# Mutating a nanobody against Achromobacter pestifer TonB

The target is the energy transducer TonB from Achromobacter pestifer, possibly just one domain of it.

Target sequence: MAYAGQVKARIETALSTLDDTVTQRLRAAEPQAGAAQSWVARVWVDRHGTLSGLELDEQAGSAVERELRALLVGMPIGESPPEKLRLPIIMRLDWTEAPPPGNAEGTPPVVPH

Starting nanobody, numbered sequentially like the target: EVQLAESGGGLVEPGGSLRLSCAASGRGVTFDYMGWGRQAPGKQRELVATINLGGIAYYVDSVKGRFTISRDNAKNTVYLQMNSLKPEDTAVYYCNANTSRRGEPPEESWGQGTQVTVSS

Computed backbone of the complex, before any changes:
Amino acid sequence: MAYAGQVKARIETALSTLDDTVTQRLRAAEPQAGAAQSWVARVWVDRHGTLSGLELDEQAGSAVERELRALLVGMPIGESPPEKLRLPIIMRLDWTEAPPPGNAEGTPPVVPH
Amino acid sequence: EVQLAESGGGLVEPGGSLRLSCAASGRGVTFDYMGWGRQAPGKQRELVATINLGGIAYYVDSVKGRFTISRDNAKNTVYLQMNSLKPEDTAVYYCNANTSRRGEPPEESWGQGTQVTVSS
Repeated sequence: MAYAGQVKARIETALSTLDDTVTQRLRAAEPQAGAAQSWVARVWVDRHGTLSGLELDEQAGSAVERELRALLVGMPIGESPPEKLRLPIIMRLDWTEAPPPGNAEGTPPVVPH
Repeated sequence: EVQLAESGGGLVEPGGSLRLSCAASGRGVTFDYMGWGRQAPGKQRELVATINLGGIAYYVDSVKGRFTISRDNAKNTVYLQMNSLKPEDTAVYYCNANTSRRGEPPEESWGQGTQVTVSS
């Protein structure tokens, strides 16, 4: 558990520091306004302590998975895994970014007049 | 089915520069990241630099500021520009690629290696 928690924390730190362009692409890839900012992921780490693979449950959508893979695969975790780590690690990933500015529904803001 | 073709190694004086290249090919795979590892005599192979599909690069501390990794996604080619070389950089350098197919564990591939020697 300790190593799996380190992998999760490293990933969630990276997700908390996304630039605006990546943030907008992830929001646009979410299924519906109000969709969870939480994914169930299957994560692989290689013997060098590098994130080597990432897949999401199919319900998350392939666009979200593609964006997360492009962002995260290749990232060092910081420590090498235990010798007998079972892969993939199954974890819930939480994206803790504040609500999108002026657009809670994934469309341009609609200001009622 | 993944093939990695390396070039650019050699002998160089301390403070010198070298540029490594690696062309990758493989049918039906995505090259999620590419990079370089090295193995010095008597040491374990270590990853030195990686660059992913999004262009995000990672380096080990010992080469930060001196080495630059880049990739050409259209050619599936990765480059390592090595500046300010030190004797401690002497190693066999290996091209590294991480590939995926949907529904399968990722696969790691290594090239044959190219010798880099930094000596006066």

Nothing here has been assayed: all structures and effects on binding are a model's predictions.

## Round 1: D32->M and N52->D

In the presence of D32->M and N52->D, predicted binding is greatly diminished. In the starting design, our first reference, D32 of CDR1 forms a salt bridge with target R69 and rests against V73, while N52 of CDR2 hydrogen-bonds to the target backbone at A70, L71 and V73. The variant has no reliable pose to inspect. Methionine cannot form the bridge, and aspartate probably sits badly among backbone carbonyls, but the two effects cannot be separated.

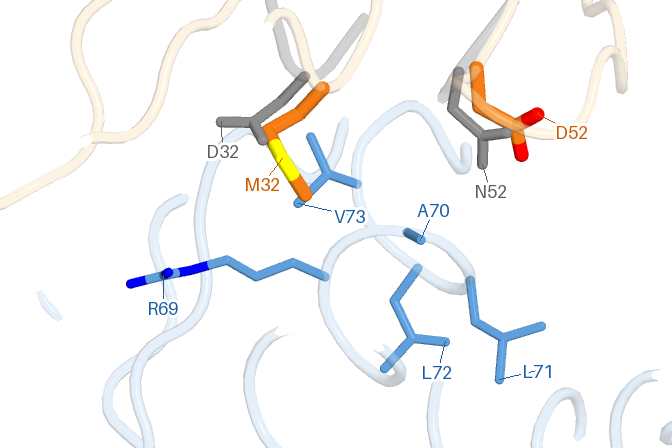
D32->M and N52->D near target R69, A70, L71 and V73, with old side chains gray, new ones orange and target residues blue. Only one of the repeated predictions is pictured each time, with dashes for its possible hydrogen bonds; only those that persist from model to model count as bonds in the text.

## Round 2: P106->L

Our calculations predict that P106->L weakens binding. In the reference, this CDR3 proline lies against W44 and S52 on the target's strands. With leucine, the complex cannot be placed with confidence. Proline offers a compact ring and a restrained backbone, and the loop may need both.

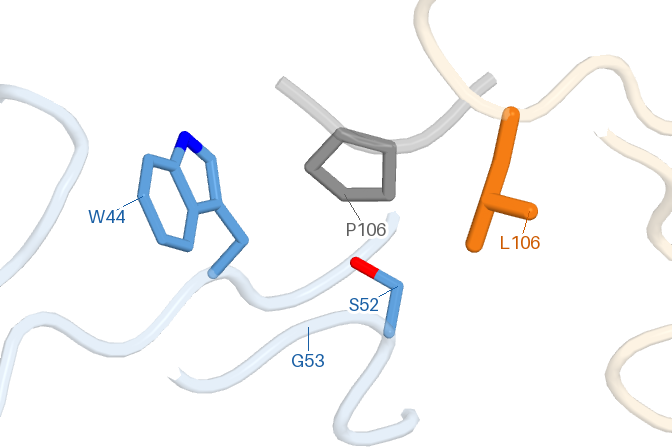
P106->L beside target W44, S52 and G53.

## Round 3: N98->K

Carrying N98->K, the binder is predicted to bind less well than the reference. N98, in CDR3, touches target S52 and hydrogen-bonds to its backbone. No dependable pose emerges for lysine, whose long, charged side chain is presumably a poor substitute for a short amide at the edge of a strand.

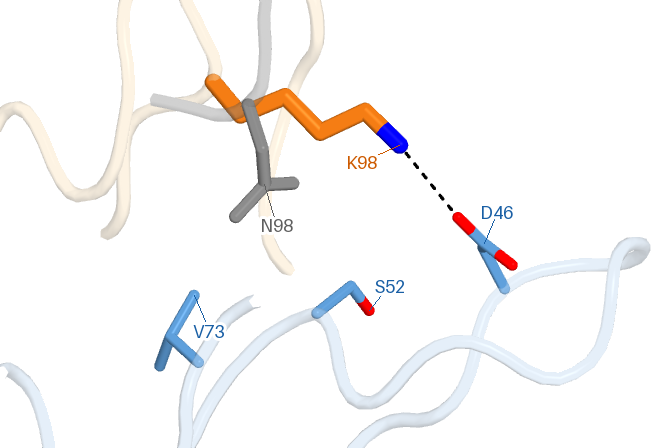
N98->K near target D46, S52 and V73.

## Round 4: T99->F

Modelled binding under T99->F is improved, and this variant becomes the reference. Neither threonine nor phenylalanine at this CDR3 position makes a persistent contact with the target, so the interface does not explain the gain. The ring might help to organize the loop.

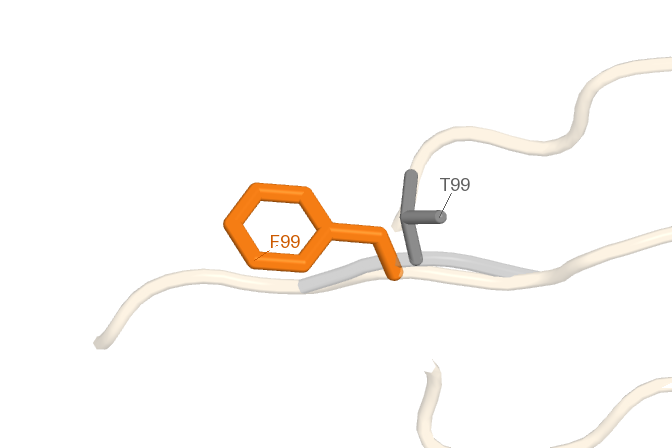
T99->F, with no target residue close enough to draw.

## Round 5: N52->W

With N52->W, binding appears diminished in the model. Tryptophan lies against target L71, G74 and M75, but gives up asparagine's hydrogen bonds to the backbone. Its neighbors suffer too: binder T50 loses its hydrogen bond to target G74, and binder I56 and Y58 lose their packing on L71 and G74, respectively. The indole seems too bulky to let CDR2 sit close, and we keep asparagine.

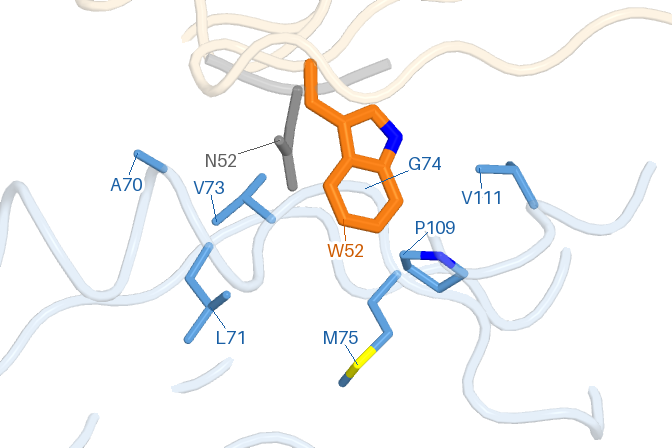
N52->W among target A70, L71, V73, G74 and M75.

## Round 6: L53->D and P106->V

Together, L53->D and P106->V are predicted to weaken binding severely. In the reference, L53 of CDR2 covers target A70, and P106 meets target W44 and S52. The variant yields no trustworthy pose. A carboxylate is an unlikely partner for alanine's methyl group, and valine lacks proline's ring, so either mutation could be responsible.

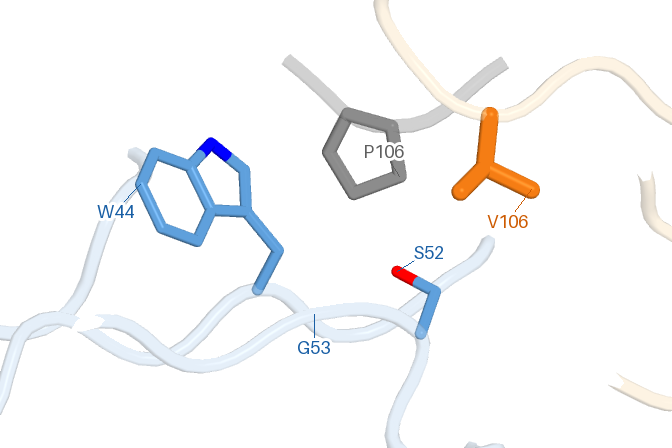
P106->V beside target W44, S52 and G53.

## Round 7: G103->R

Carrying G103->R, the binder is essentially unchanged in predicted binding, so the reference stands. The CDR3 backbone here keeps its hydrogen bond to target E55. Arginine adds a salt bridge to target E58 but also approaches the positive R42, and the attraction and repulsion may roughly cancel.

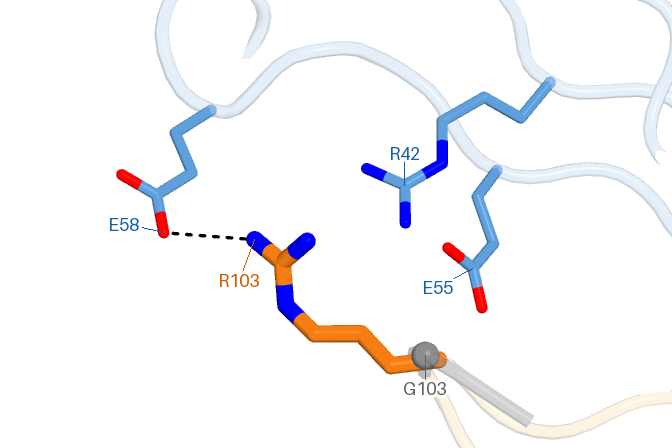
G103->R near target R42, E55 and E58.

## Round 8: V29->I and G54->W

Computed binding under V29->I and G54->W is improved, and both mutations go forward. Position 29, in CDR1, has no lasting target contact with either side chain. In CDR2, G54 offered only a main-chain hydrogen bond to target A70, whereas tryptophan spreads across V22, R25, A70 and L71 on the target's helices. That main-chain bond goes, as do the bond from binder N52 to V73 and the packing of binder I56 on L71. Covering this largely nonpolar patch is the likelier source of the gain, though neither mutation is tested alone.

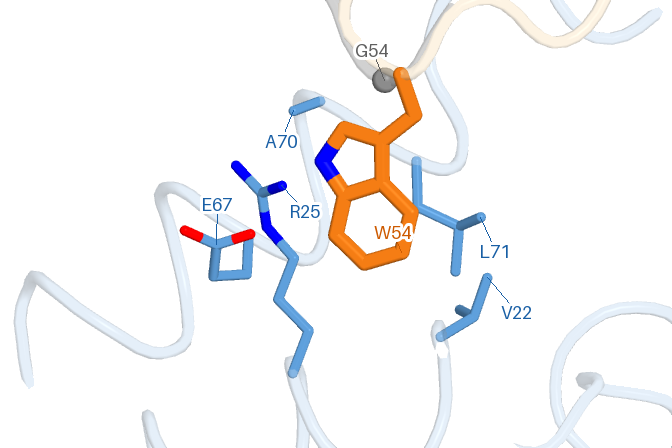
G54->W against target V22, R25, A70 and L71.

## Round 9: Y58->P

In the presence of Y58->P, predicted binding falls sharply. The CDR2 tyrosine lies along the target loop at G74, M75 and P76, while proline reaches only P76. Losing that broad aromatic surface is probably costly, and proline may also distort the binder's strand.

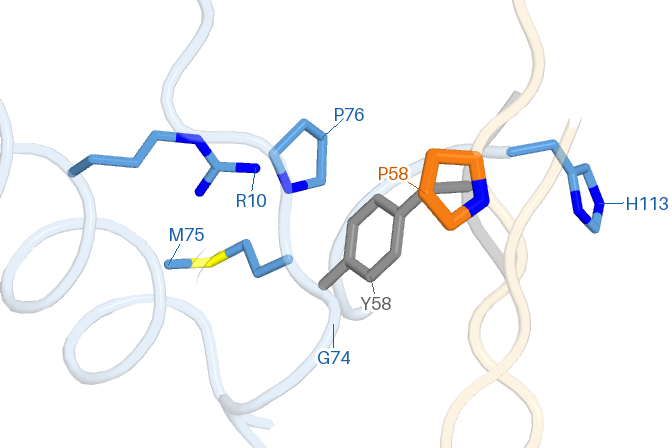
Y58->P beside target G74, M75 and P76.

## Round 10: N52->T

The calculations predict that N52->T strengthens binding greatly, making this the new reference. By now, binder N52 hydrogen-bonds only to the backbone of target L71. Threonine bonds to the backbone of A70 instead and packs against L71 and G74, while binder L53 and W54 both gain main-chain hydrogen bonds to A70. A small side chain with both a hydroxyl and a methyl apparently lets the loop settle onto the end of the helix, which tryptophan's bulk did not allow.

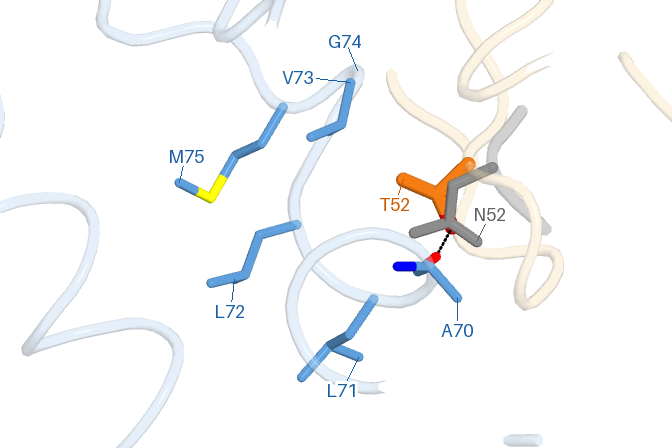
N52->T next to target A70, L71 and G74.

## Round 11: N98->Q and G103->T

With N98->Q and G103->T, the binder is predicted to be heavily impaired relative to the reference. Glutamine keeps the hydrogen bond to the backbone of target S52 and adds some packing there, but threonine loses glycine's main-chain bond to target E55. Binder D32 also lets go of R69 and V73, and binder S100 of R69. The longer amide or the branched threonine may shift CDR3 and disturb neighboring CDR1; we cannot tell which.

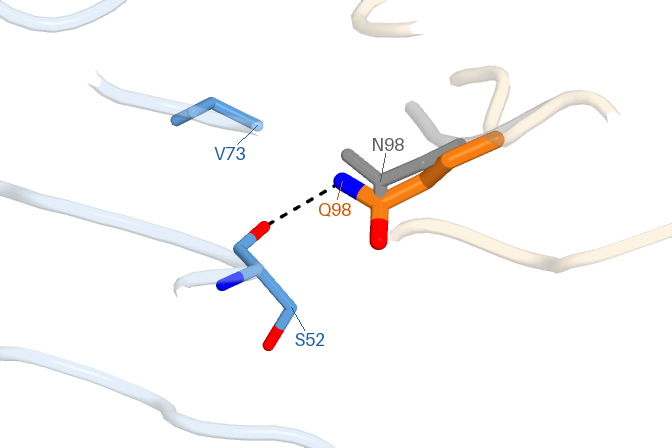
N98->Q near target S52 and V73.

## Round 12: D32->Q and W54->M

Predicted binding under D32->Q and W54->M is improved, and the pair enters the reference. Glutamine stays against target V73 but has no salt bridge to R69. Methionine gives up target R25 while keeping V22, A70, L71 and the main-chain bond to A70. In CDR3, S100 loses its bond to target R69, and R102 loses packing on target E65 and comes near the like-charged R69.

These mostly lost contacts do not explain the gain, and neither mutation can take the credit alone. They do suggest that the bridge to R69 is dispensable and that a flexible hydrophobic side chain suffices at 54.

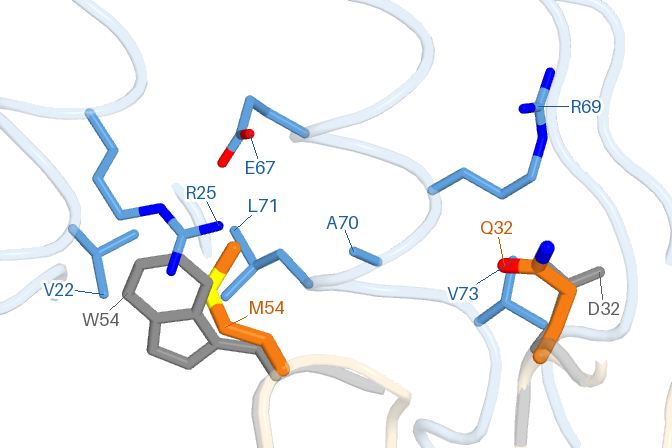
D32->Q and W54->M near target V22, R25, R69, A70, L71 and V73.

## Round 13: Y33->V and I56->F

In the presence of Y33->V and I56->F, modelled binding is much diminished. Y33, in CDR1, hydrogen-bonds to target D46 and contacts target T50, S52, V73 and G74; valine retains only the last two. In CDR2, phenylalanine leans on target L71, which isoleucine only grazed, but binder T50, T52 and L53 lose interactions with G74, L71 and A70, respectively. A gap at 33, crowding at 56, or both could account for this.

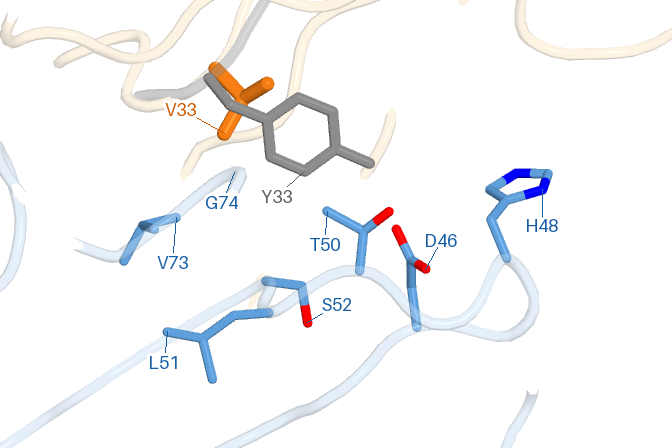
Y33->V among target D46, T50, S52, V73 and G74.

## Round 14: P105->V and P106->L

The combination of P105->V and P106->L is predicted to weaken binding drastically. P105 only brushes target W44 and valine makes no stable contact, while leucine at 106 keeps target S52 but loses W44. The disturbance spreads: binder Q32 leaves V73, and binder Y33 and N98 both lose their hold on S52. Since P106->L was unfavorable alone, it probably contributes here, perhaps by loosening CDR3.

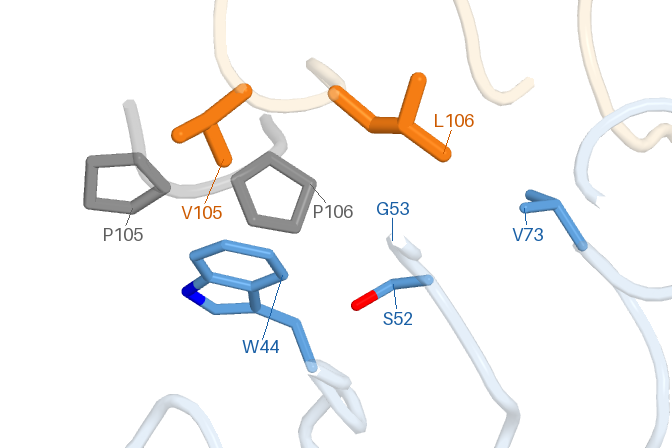
P105->V and P106->L near target W44, S52 and G53.

## Round 15: L53->F and Y58->V

Carrying L53->F and Y58->V, the binder fares far worse than the reference in predicted binding. Phenylalanine hardly reaches target A70, losing leucine's packing and main-chain bond, and valine keeps target P76 but not M75. Binder T52 loses its bond to A70 and its contact with L71, and binder M54 leaves V22. A new contact between binder P106 and target G53 evidently does not compensate. CDR2 seems to loosen broadly, and either mutation could contribute.

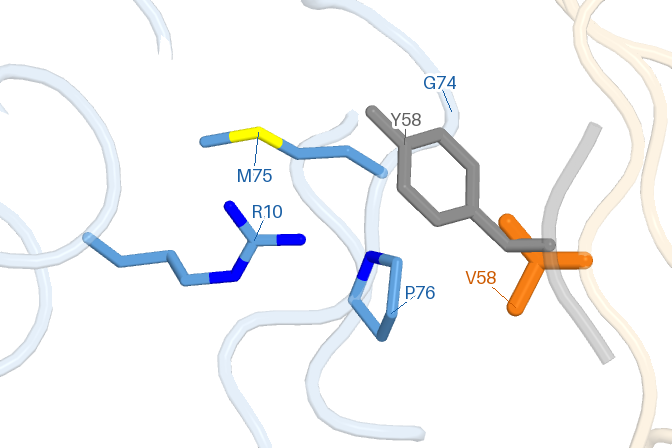
Y58->V beside target G74, M75 and P76.

## Round 16: M54->W and Y58->V

Computed binding under M54->W and Y58->V is severely impaired. Tryptophan keeps methionine's contacts, adds target R25 and E67, and hydrogen-bonds to E67; binder P106 also picks up target G53. Valine at 58 again loses M75. Tryptophan has served in earlier references, whereas every replacement of Y58 has gone badly, so the valine is the stronger suspect.

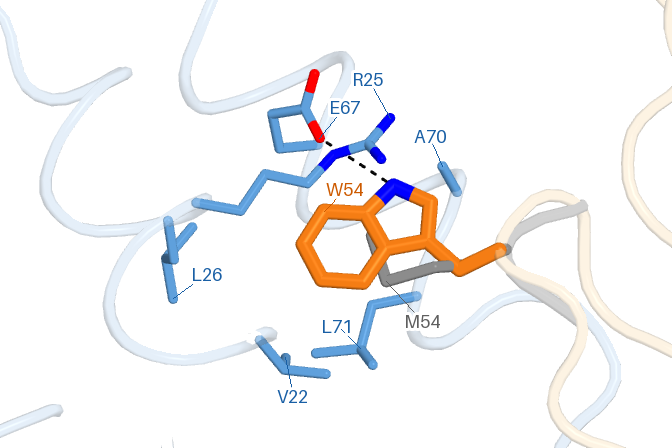
M54->W against target V22, R25, E67, A70 and L71.

## Round 17: E104->Q

With E104->Q, binding appears unaffected in the model, and the reference is retained. This CDR3 glutamate only skims target W44 and E55, and glutamine has no consistent partner. Binder R102 loses its hydrogen bond to the backbone of target L56 and its salt bridge to E65, but also escapes the like-charged R69. These changes may offset one another, or this exposed stretch may simply matter little.

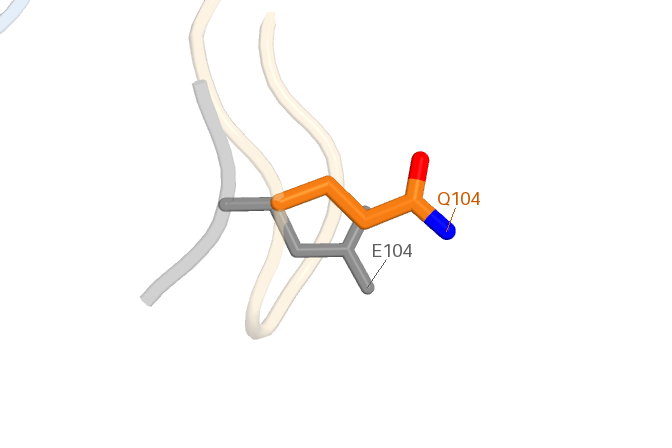
E104->Q, with no target residue near enough to show.

## Round 18: Y33->W and T52->F

Our calculations predict that Y33->W with T52->F weakens binding greatly. In the reference, binder Y33 spans target D46, T50, S52, V73 and G74, and binder T52 fits against A70, L71 and G74. No convincing pose is found for the variant. Enlarging two residues that both meet G74 probably overfills the site, in line with the earlier tryptophan at 52, although their separate effects are unknown.

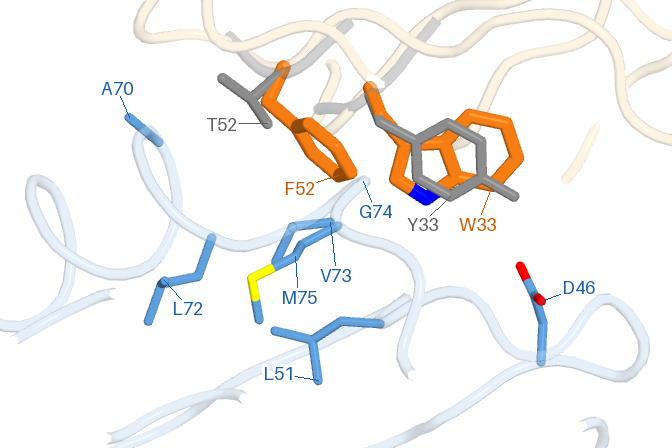
Y33->W and T52->F, overlaid on the reference pose near target D46, A70, V73 and G74.

## Round 19: Y33->F

Carrying Y33->F, the binder is about level with the reference in predicted binding, so tyrosine stays. Phenylalanine loses the hydrogen bond to target D46 but preserves all the packing on target T50, S52, V73 and G74. Elsewhere, binder R102 regains packing on E65 and moves away from R69, and binder E108 loses a hydrogen bond to H48. The ring appears to matter more than its hydroxyl.

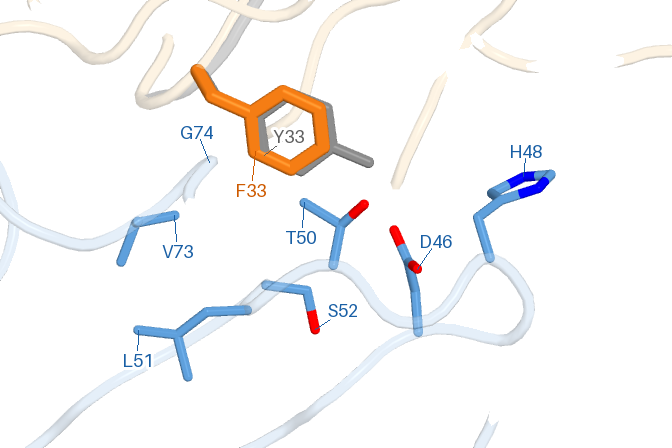
Y33->F among target D46, T50, S52, V73 and G74.

## The resulting design

The best design is the reference from round 12, carrying V29->I, D32->Q, N52->T, G54->M and T99->F. It is predicted to bind far better than the starting nanobody, with a confidently modelled interface.

Final sequence: EVQLAESGGGLVEPGGSLRLSCAASGRGITFQYMGWGRQAPGKQRELVATITLMGIAYYVDSVKGRFTISRDNAKNTVYLQMNSLKPEDTAVYYCNANFSRRGEPPEESWGQGTQVTVSS

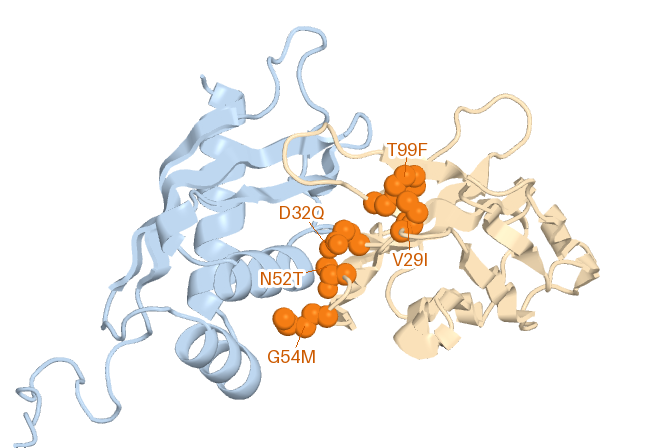
The final complex, with the target pale blue, the binder pale orange and side chains that differ from the start as orange spheres.

## What this target wants from a binder

The predictions favor a CDR2 that sits tightly on the target's A70 to P76 segment, where a helix runs into a loop. A small, neutral hydrogen-bonding residue suits binder position 52, with threonine the best tried. It works alongside binder T50, which bonds to the backbone of target G74, and the main chain of L53 and M54, which bonds to A70. Leucine at 53 covers A70, a sizeable hydrophobic side chain at 54 covers V22 and L71, and tyrosine at 58 lies over M75 and P76.

On the target's strands, the predictions favor a tyrosine or phenylalanine ring at binder position 33, reaching from target S52 to V73 and G74. In CDR3, they favor asparagine at 98 for the backbone of S52, a main-chain bond from 103 to E55, and proline at 106 against W44. Phenylalanine at 99 helps without any evident contact.

The modelled results argue against bulky aromatics at 52, smaller residues at 58, lysine at 98 and replacing P106. Shrinking 33 and putting aspartate at 52 or 53 also look risky, though these appear only in pairs. Salt bridges seem secondary, since adding one to target E58 brings no net gain and those to R69 and E65 can be lost without a net penalty. Close packing and hydrogen bonds to the target's backbone are what the predictions most consistently favor.